# Side-chain recognition in a minibinder for a manganese transport regulator

The target is the manganese transport regulator from Deinococcus.

Target sequence: MRHQDLTPSTQDYLKHLLDLGEQVTPGRLAQHLQVKPPSVTGKLRHLQQQGLIQHTPYHTITLTETGRTLAQNIQRHHQLLTLYLHQVLGYSIEDAKREAETLEHHISEKLEDRLYALLGQPTEDLTGHPIQQRSSTP

Starting binder sequence: MSDSDSSSTMLRLIRKLLEMAREKLRRKGGEDDDEAVRDLRLAERIAARVSDDGGPDRRTLVRVIVILIEILVDLSS

Co-folded model of the target and the binder:
């Protein structure tokens, strides 16, 4: 399954679940995404049906191996696009993040590899976090 | 208001990418990148229509941006 087979909304959920890490509840996710709890509940059912998360009502949400791999790849797209927009195109950090949120869903692994090389094989993003390593496509 | 700001920002990015792509092609000075030239001309035509009073489709703007980034990255290789 490639990230391109998923809707942008689904990809955003996976990335944010990865960012939040452990002990993620539907309420915490709704708060983080600034959406109403019923919207999260419906999306979580969909994600679980696709084999991307494991979630039982009233329990925490965990990414499956497939979900984690896709989330890691999407996060890497975000990080490299943000660096490119800021360092090469001169966007502010805030604007670079905003544009990257849209673009990350539409770039290929080939483009990502070229961005990585162009940027000098960066080790950290603009906030000092390590650049997510690319995982093998499941 | 938010949609207008988003479209304006994307249009600004497209213009910046177009300017950079034209500059890199001029510096190469050859026809060795016929595919890049064709893709650039296509992106320019799409961008021109986005600037018309038709109202830009956000998906079209995103596609143009990705194509232009691909061109620029290829030209930088």
């Amino acid at each position: 399954m490639r990230h391109q087979d998923l809707t942008p909304s689904t990809q955003d959920y996976l990335k944010h679940l990865l960012d939040l890490g452990e002990q993620v509840t539907p309420g915490r996710l709704a708060q983080h995404l600034q959406v109403k709890p019923p919207s999260v509940t419906g999306k979580l059912r969909h994600l679980q049906q696709q084999g991307l998360i494991q979630h039982t009502p009233y329990h925490t949400i965990t990414l499956t191996e497939t979900g984690r791999t896709l989330a890691q790849n999407i996060q890497r797209h975000h990080q490299l696009l943000t660096l490119y927009l800021h360092q090469v195109l001169g966007y502010s950090i805030e604007d670079a993040k905003r544009e990257a949120e849209t673009l990350e869903h539409h770039i290929s692994e080939k483009l990502e590899d070229r961005l990585y090389a162009l940027l000098g094989q960066p080790t950290e993003d603009l906030t000092g976090h390590p650049i997510q390593q690319r995982s093998s496509t499941p | 208001m938010s949609d207008s700001d988003s479209s304006s920002t994307m249009l600004r990015l497209i213009r910046k990418l177009l300017e950079m792509a034209r500059e890199k092609l001029r510096r190469k000075g050859g026809e060795d990148d016929d595919e890049a030239v064709r893709d650039l001309r296509l992106a320019e035509r799409i961008a021109a229509r986005v600037s018309d009073d038709g109202g830009p489709d956000r998906r079209t703007l995103v596609r143009v941006i990705v194509i232009l980034i691909e061109i620029l990255v290829d030209l930088s290789s």

All structures and binding effects described here are model predictions, and none is an experimental finding.

## Helix 3 and the target's Leu103, His106 and Leu111

The first mutant, I69E, replaces an isoleucine in binder helix 3 that rests against the target's Tyr84 and Leu111. Once it is introduced, the design becomes a far weaker binder in the prediction. No reliable pose emerges, probably because a carboxylate is costly to bury among nonpolar side chains. The starting design remains the current lead.

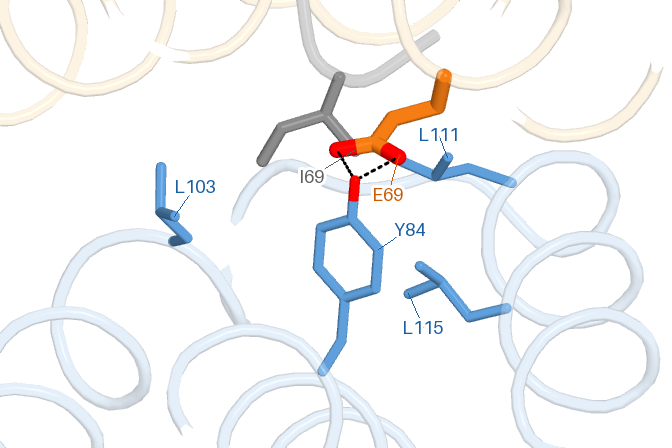
I69E near Tyr84, Leu103, Leu111 and Leu115, with the old side chain gray, the new one orange and target residues blue. Each close-up shows one of several predicted models, with close polar atoms joined by dashes; some don't hold up in repeat predictions, and the text doesn't count them.

A turn earlier, binder Ile65 touches the target's Leu103. Introduced here, I65F gives a predicted affinity that is compromised. The placement becomes uncertain, and one possible reason is that the rigid ring needs more room than the site offers.

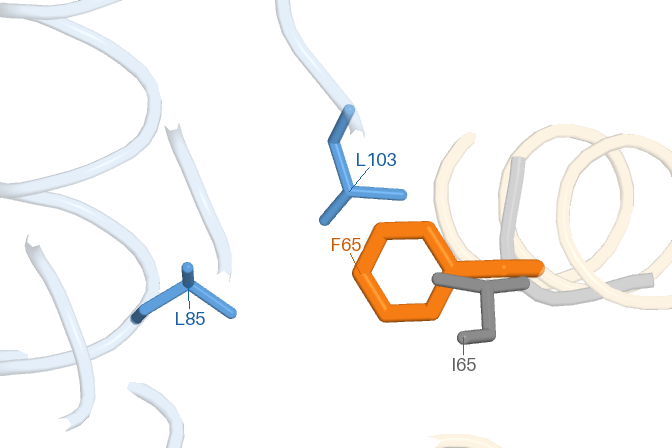
I65F with target Leu85 and Leu103.

Binder Val66 only grazes the target's Leu103, His106, Ile107 and Leu111. With V66T introduced, the computed affinity falls. The model cannot settle on an arrangement. Threonine is close to valine in shape, so its hydroxyl may be poorly accommodated in the starting pose.

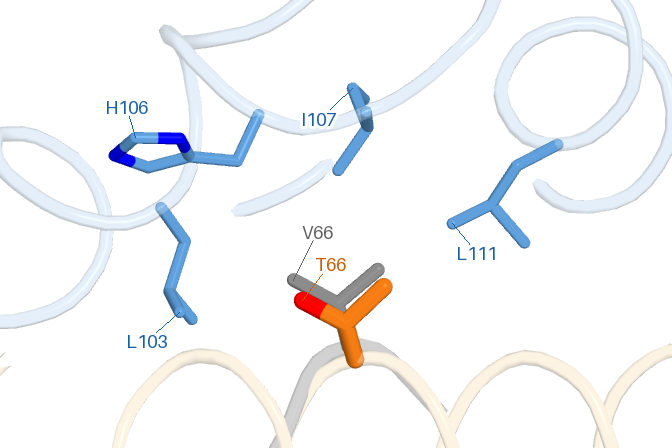
V66T laid onto the earlier pose, with target Leu103, His106, Ile107 and Leu111.

I65L/D74P alters both the isoleucine against target Leu103 and an aspartate that forms a salt bridge with target Arg114. Per the model, binding moves sharply downward, leaving no trustworthy pose. Proline removes the charge and may distort the helix end, but its effect cannot be separated from that of leucine.

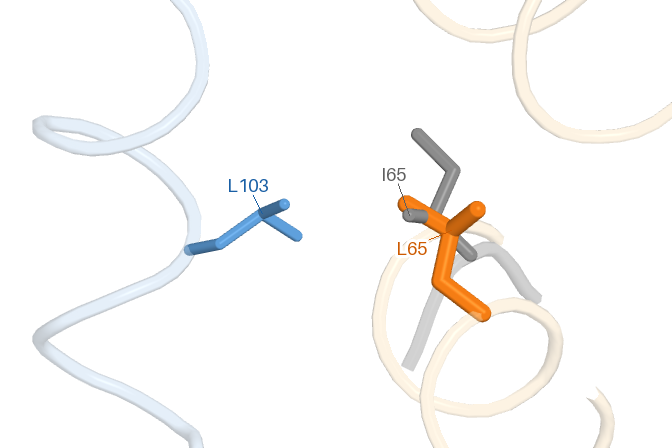
I65L with target Leu103.

Binder Val62 lies against the target's His106. Once V62T is introduced, the binder is predicted to be neither tighter nor weaker. Threonine keeps the contact, although binder Arg58 loses its hydrogen bond to target Thr102. A small polar group seems acceptable beside the imidazole. The starting design still leads.

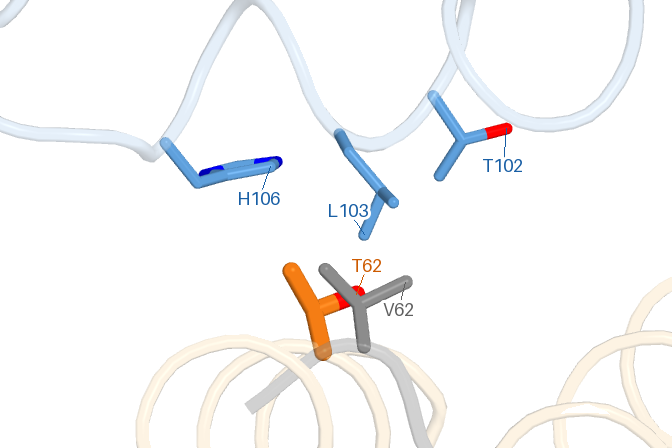
V62T with target Thr102, Leu103 and His106.

## Helix 1 and the amino terminus

Leu13, in binder helix 1, meets the target's Leu85 and Tyr91 and makes a backbone hydrogen bond to the latter. L13N gives a modelled affinity that is conserved. Asparagine hydrogen-bonds to target Glu99 instead. Binder Lys16, Leu17 and Ile69 lose packing while Leu72 and Val73 gain it, so the changes may cancel. The substitution is not kept.

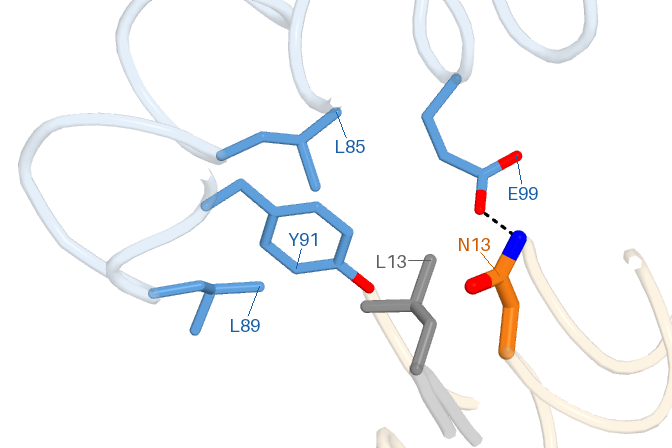
L13N with target Leu85, Leu89, Tyr91 and Glu99.

Binder Met10 leans on the target's Thr102. With M10L introduced, the predicted affinity rises, and this mutant becomes the current lead. Leucine merely brushes target Glu99, so the contacts do not explain the gain. Its lower flexibility and good fit to a helix may contribute.

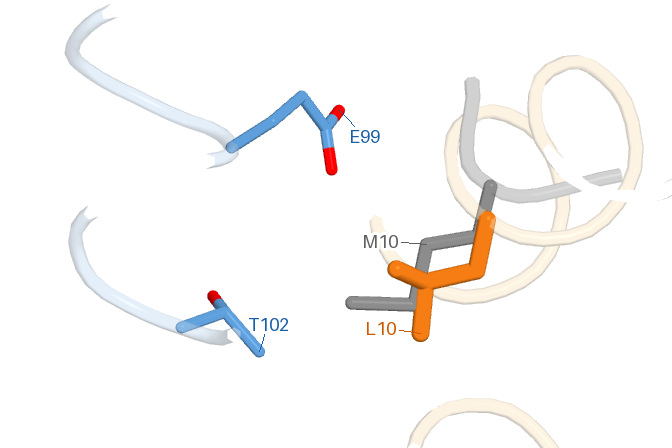
M10L with target Glu99 and Thr102.

Binder Leu17 covers the target's Leu89. Per the model, binding after L17S moves steeply downward relative to the current lead. Serine hardly reaches Leu89, and a new contact between binder Thr9 and target Glu99 apparently cannot compensate. In this pose, position 17 seems to depend on nonpolar bulk.

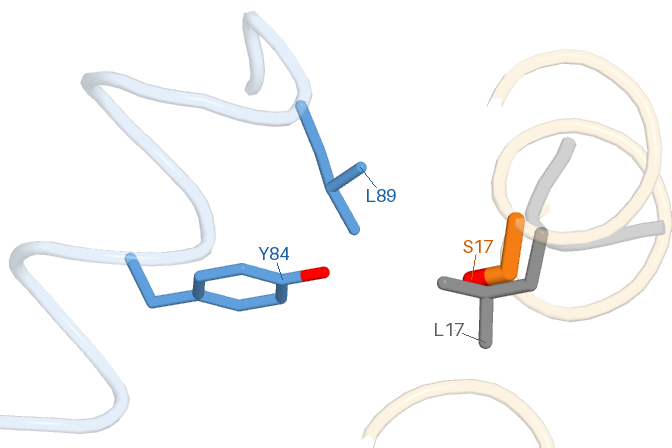
L17S with target Tyr84 and Leu89.

M1G/I71V changes the binder's terminal methionine, which touches target Arg98, and a helix 3 isoleucine with no lasting target contact. The pair leaves the design neither a tighter nor a weaker binder in the model. Neither new residue engages the target steadily, suggesting that the Arg98 contact matters little. The M10L design remains the current lead.

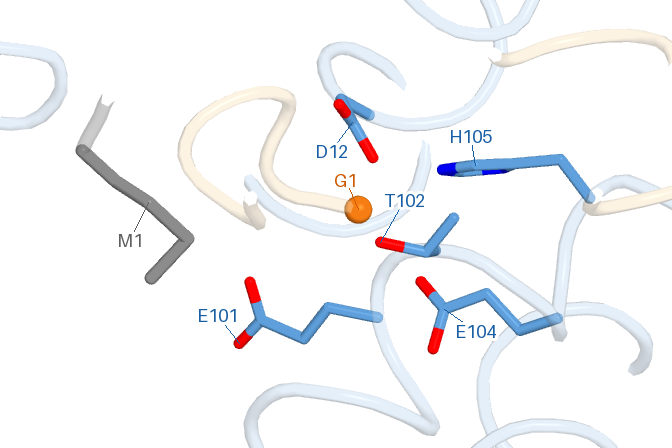
M1G with target Asp12, Glu101, Thr102, Glu104 and His105, the old binder laid onto the new pose.

## Both helices across the target's central face

L17S/I69V shortens the binder side chain on target Leu89 together with the one on target Tyr84 and Leu111. Introduced as a pair, they give a predicted affinity that is greatly improved, and the mutant becomes the current lead.

The pose shifts. Ser17 now hydrogen-bonds to target Tyr84, and Val69 nestles among target Leu111, Arg114, Leu115 and Leu118. Binder Ser6 reaches target His106, and binder Thr9 reaches Thr102 and Leu103. Binder Leu13 leaves Leu85 and Tyr91, while Lys16 leaves Leu89. The smaller side chains plausibly permit a new seating in which serine finds a polar partner. L17S alone is unfavorable and I69V is never tested alone, so the gain can be assigned only to the pair.

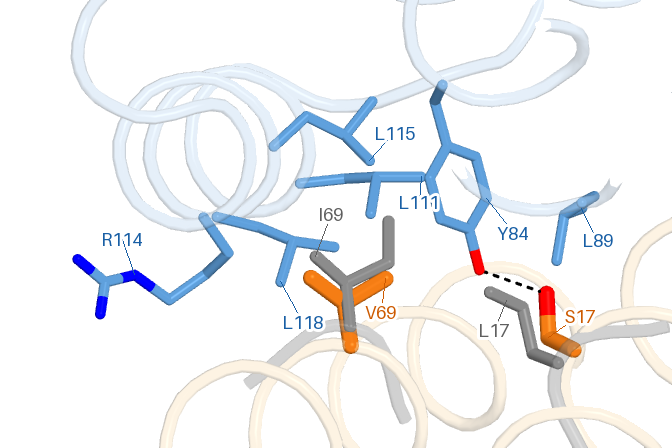
L17S/I69V with target Tyr84, Leu89, Leu111, Arg114, Leu115 and Leu118, the old binder laid onto the new pose.

Binder Val62 now only skims the target's His106, Ser108 and Leu111. With V62F introduced, the computed affinity falls markedly. The ring presses on His106 and Leu111, but binder Ser6 loses His106 and binder Met20 loses Leu89 as other helix 1 contacts form. The added bulk may lever the binder out of position.

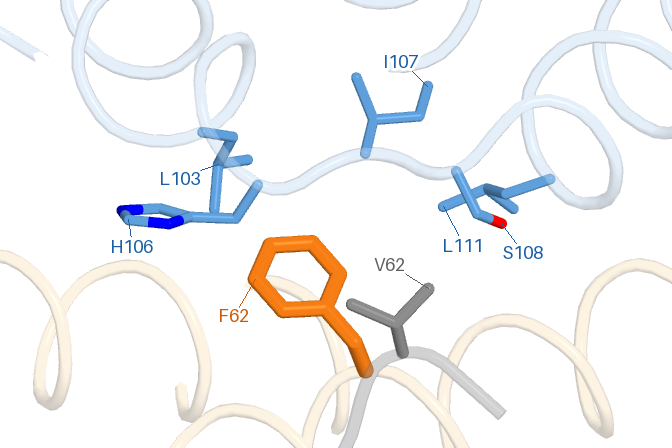
V62F with target Leu103, His106, Ile107, Ser108 and Leu111.

R58K/I65P replaces binder residues that lie on target His106 and Leu111, respectively. Per the model, binding drops far below that of the current lead, and the docking is unresolved. Proline cannot donate a backbone hydrogen bond within helix 3 and is the likelier cause, though lysine is not tested separately.

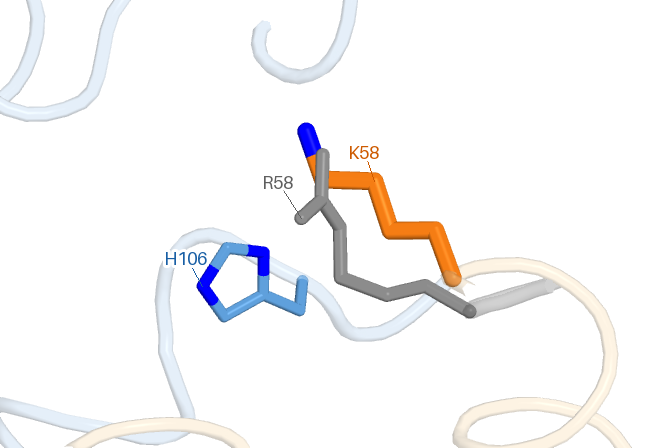
R58K with target His106.

Binder Ser6 contacts the target's His106, and binder Leu10 now sits on Leu103. Once S6A/L10A is introduced, the design becomes a much weaker predicted binder. No dependable complex is found. Alanine suits helices, so lost side-chain packing is a plausible cause, with each position's share unknown.

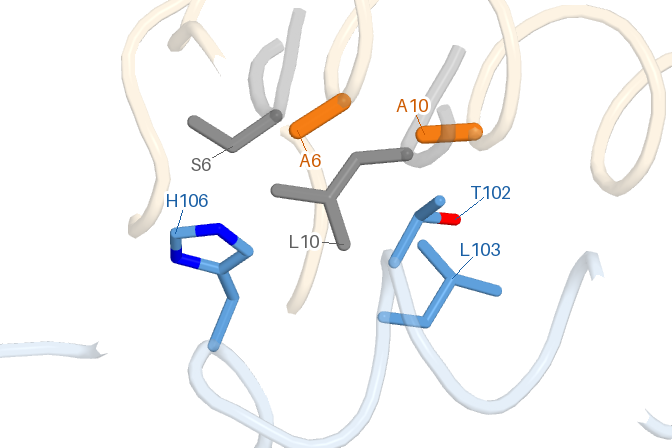
S6A/L10A with target Thr102, Leu103 and His106.

## The target's Lys110 and Arg114

Binder Ser17 hydrogen-bonds to target Tyr84, while binder Glu70 lies along target Arg114 and forms a salt bridge with it. S17A/E70D gives a modelled affinity that is severely compromised. The binder's position becomes doubtful. One substitution deletes a hydroxyl and the other shortens an acid, and this mutant alone cannot distinguish their effects.

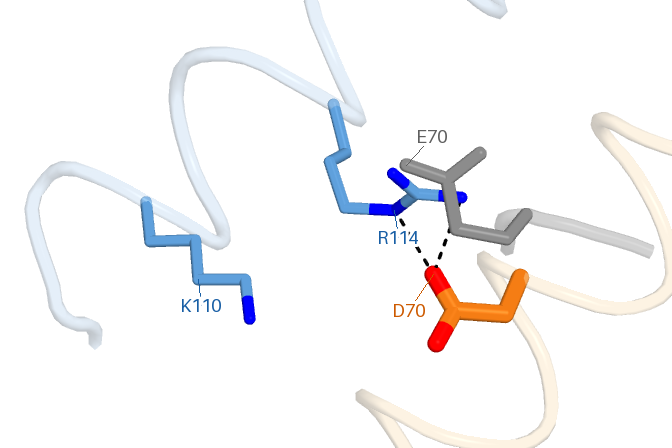
E70D with target Lys110 and Arg114.

In the shifted pose, binder Val66 rests on the target's Lys110 and Leu111. With V66T introduced here, the predicted affinity holds steady. Threonine keeps Lys110, and new contacts include a hydrogen bond from binder Ser6 to target His106. The hydroxyl may be more exposed to water than in the starting pose, where it was unfavorable. The current lead keeps valine.

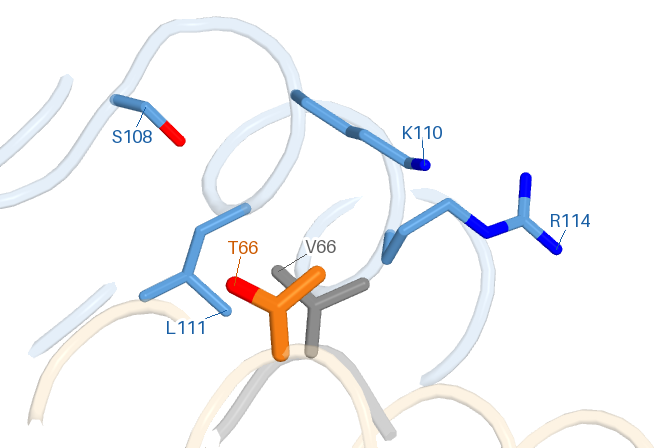
V66T with target Ser108, Lys110, Leu111 and Arg114.

L61I/V66T combines that substitution, at the binder's contact with Lys110 and Leu111, with one at a leucine that has no persistent target partner. Per the model, binding moves strongly downward. Ile61 also stays clear of the target, and Thr66 retains only Leu111. Binder Ser6 loses His106, and Thr9 trades Thr102 and Leu103 for Glu99. Since V66T alone is neutral here, L61I or the combination is implicated, perhaps because β-branching disturbs the binder's own packing.

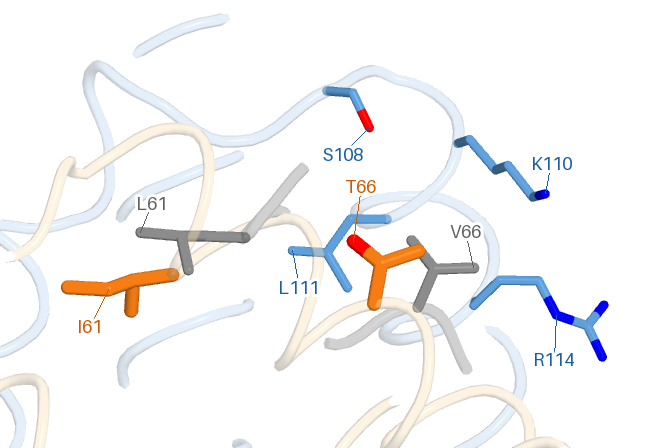
L61I/V66T with target Ser108, Lys110, Leu111 and Arg114.

The next mutant carries only E70D, at the binder's salt bridge to target Arg114. Once it is introduced, the binder is computed to be neither tighter nor weaker. Aspartate preserves both packing and ion pair, so either acid appears to serve. This points to S17A, alone or in combination, as the source of the S17A/E70D loss. Glu70 stays in the current lead.

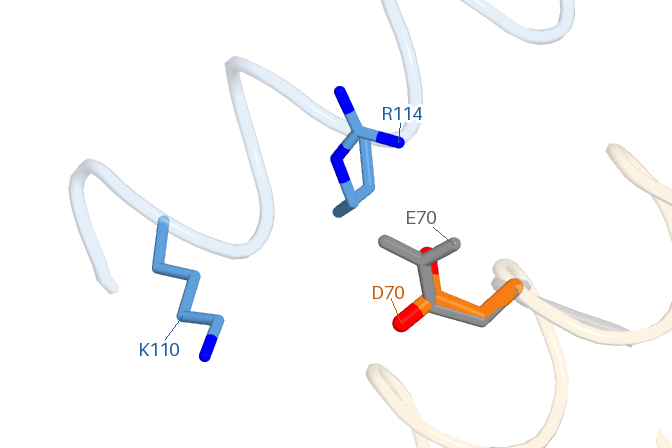
E70D alone, with target Lys110 and Arg114.

## The surface around target Tyr84

S17T/L72K alters the serine bonded to target Tyr84 and a binder leucine lying against Tyr84 and Leu118. Together they give a predicted affinity that is heavily compromised, and the model offers no convincing pose. Lysine brings charge to a nonpolar patch, and threonine's methyl may crowd the hydrogen bond. Either could be responsible.

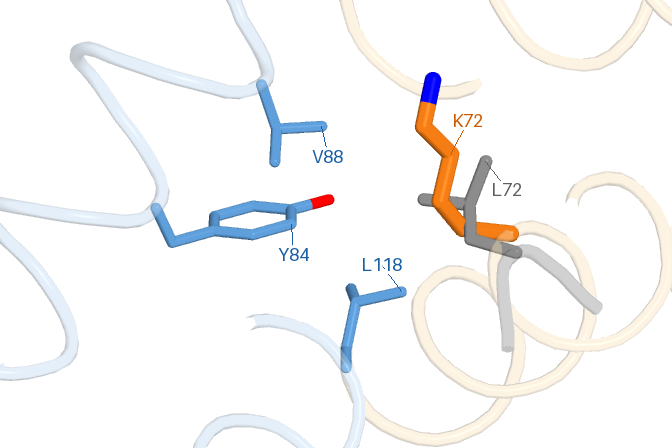
L72K with target Tyr84, Val88 and Leu118.

Binder Leu13 now spans the target's Tyr84 and Leu103, a turn from the Ser17 hydrogen bond to Tyr84. With L13I/S17Q introduced, the modelled affinity falls a long way. Ile13 turns to target Leu89 and Tyr91, and Gln17 lies on Leu89 without the hydrogen bond. Binder Ser6, Thr9 and Met20 also lose contacts. Helix 1 seems to slip from its seat, though the cause cannot be pinned on either substitution.

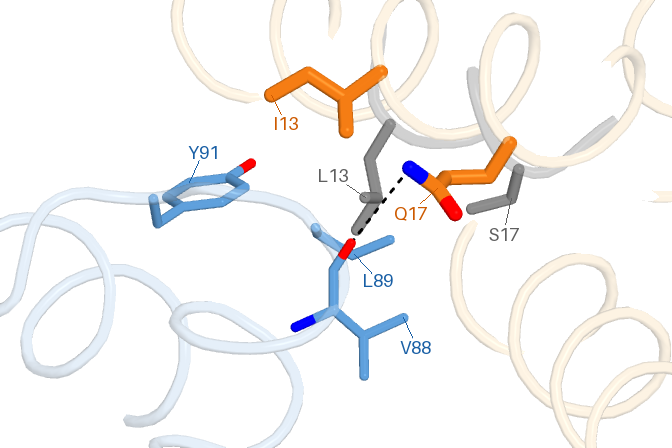
L13I/S17Q with target Val88, Leu89 and Tyr91, the old binder laid onto the new pose.

## The interface as a whole

The best design carries M10L/L17S/I69V. It is predicted to bind far better than the starting design, with a confidently modelled interface.

Final binder sequence: MSDSDSSSTLLRLIRKSLEMAREKLRRKGGEDDDEAVRDLRLAERIAARVSDDGGPDRRTLVRVIVILVEILVDLSS

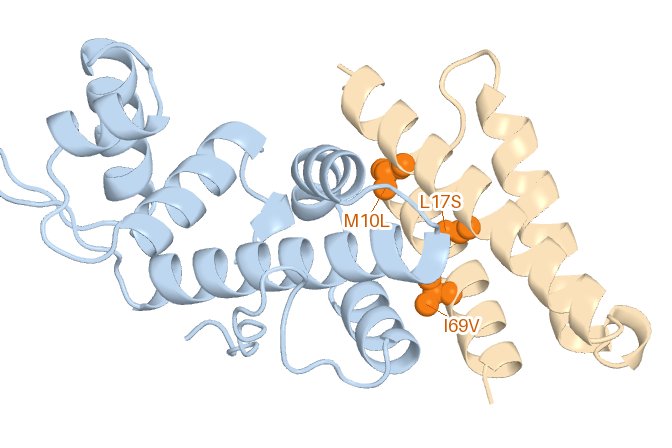
The final complex, with the target pale blue, the binder pale orange and side chains that differ from the start as orange spheres.

The predictions favor a largely aliphatic face on binder helix 3. A compact Val69 fits among target Leu111, Leu115 and Leu118, supported by Ile65 and Val66 on Leu111, Leu72 on Tyr84 and Leu118, and Val73 on Leu118. An acid at position 70, glutamate or aspartate, pairs with target Arg114.

On helix 1, they favor leucines at 10 and 13 against target Leu103, and Met20 against Val88 and Leu89. Serine at 17 bonds to target Tyr84, but is favored only alongside Val69, and every mutant that then replaces it fares far worse, always with a second substitution present. At the edges, binder Ser6 and Arg58 meet His106, Thr9 meets Thr102 and Leu103, Lys16 rests on Tyr91, and Arg12 forms a salt bridge with Glu99.

The predictions disfavor an acid at binder position 69 and aromatic bulk at 62 or, in the starting pose, at 65. Paired substitutions also caution against proline in helix 3, lysine at 72, isoleucine at 61 and trimming positions 6 and 10 together. What the models reward on this target is closely fitted nonpolar packing, with polar groups placed where the pose gives them a partner.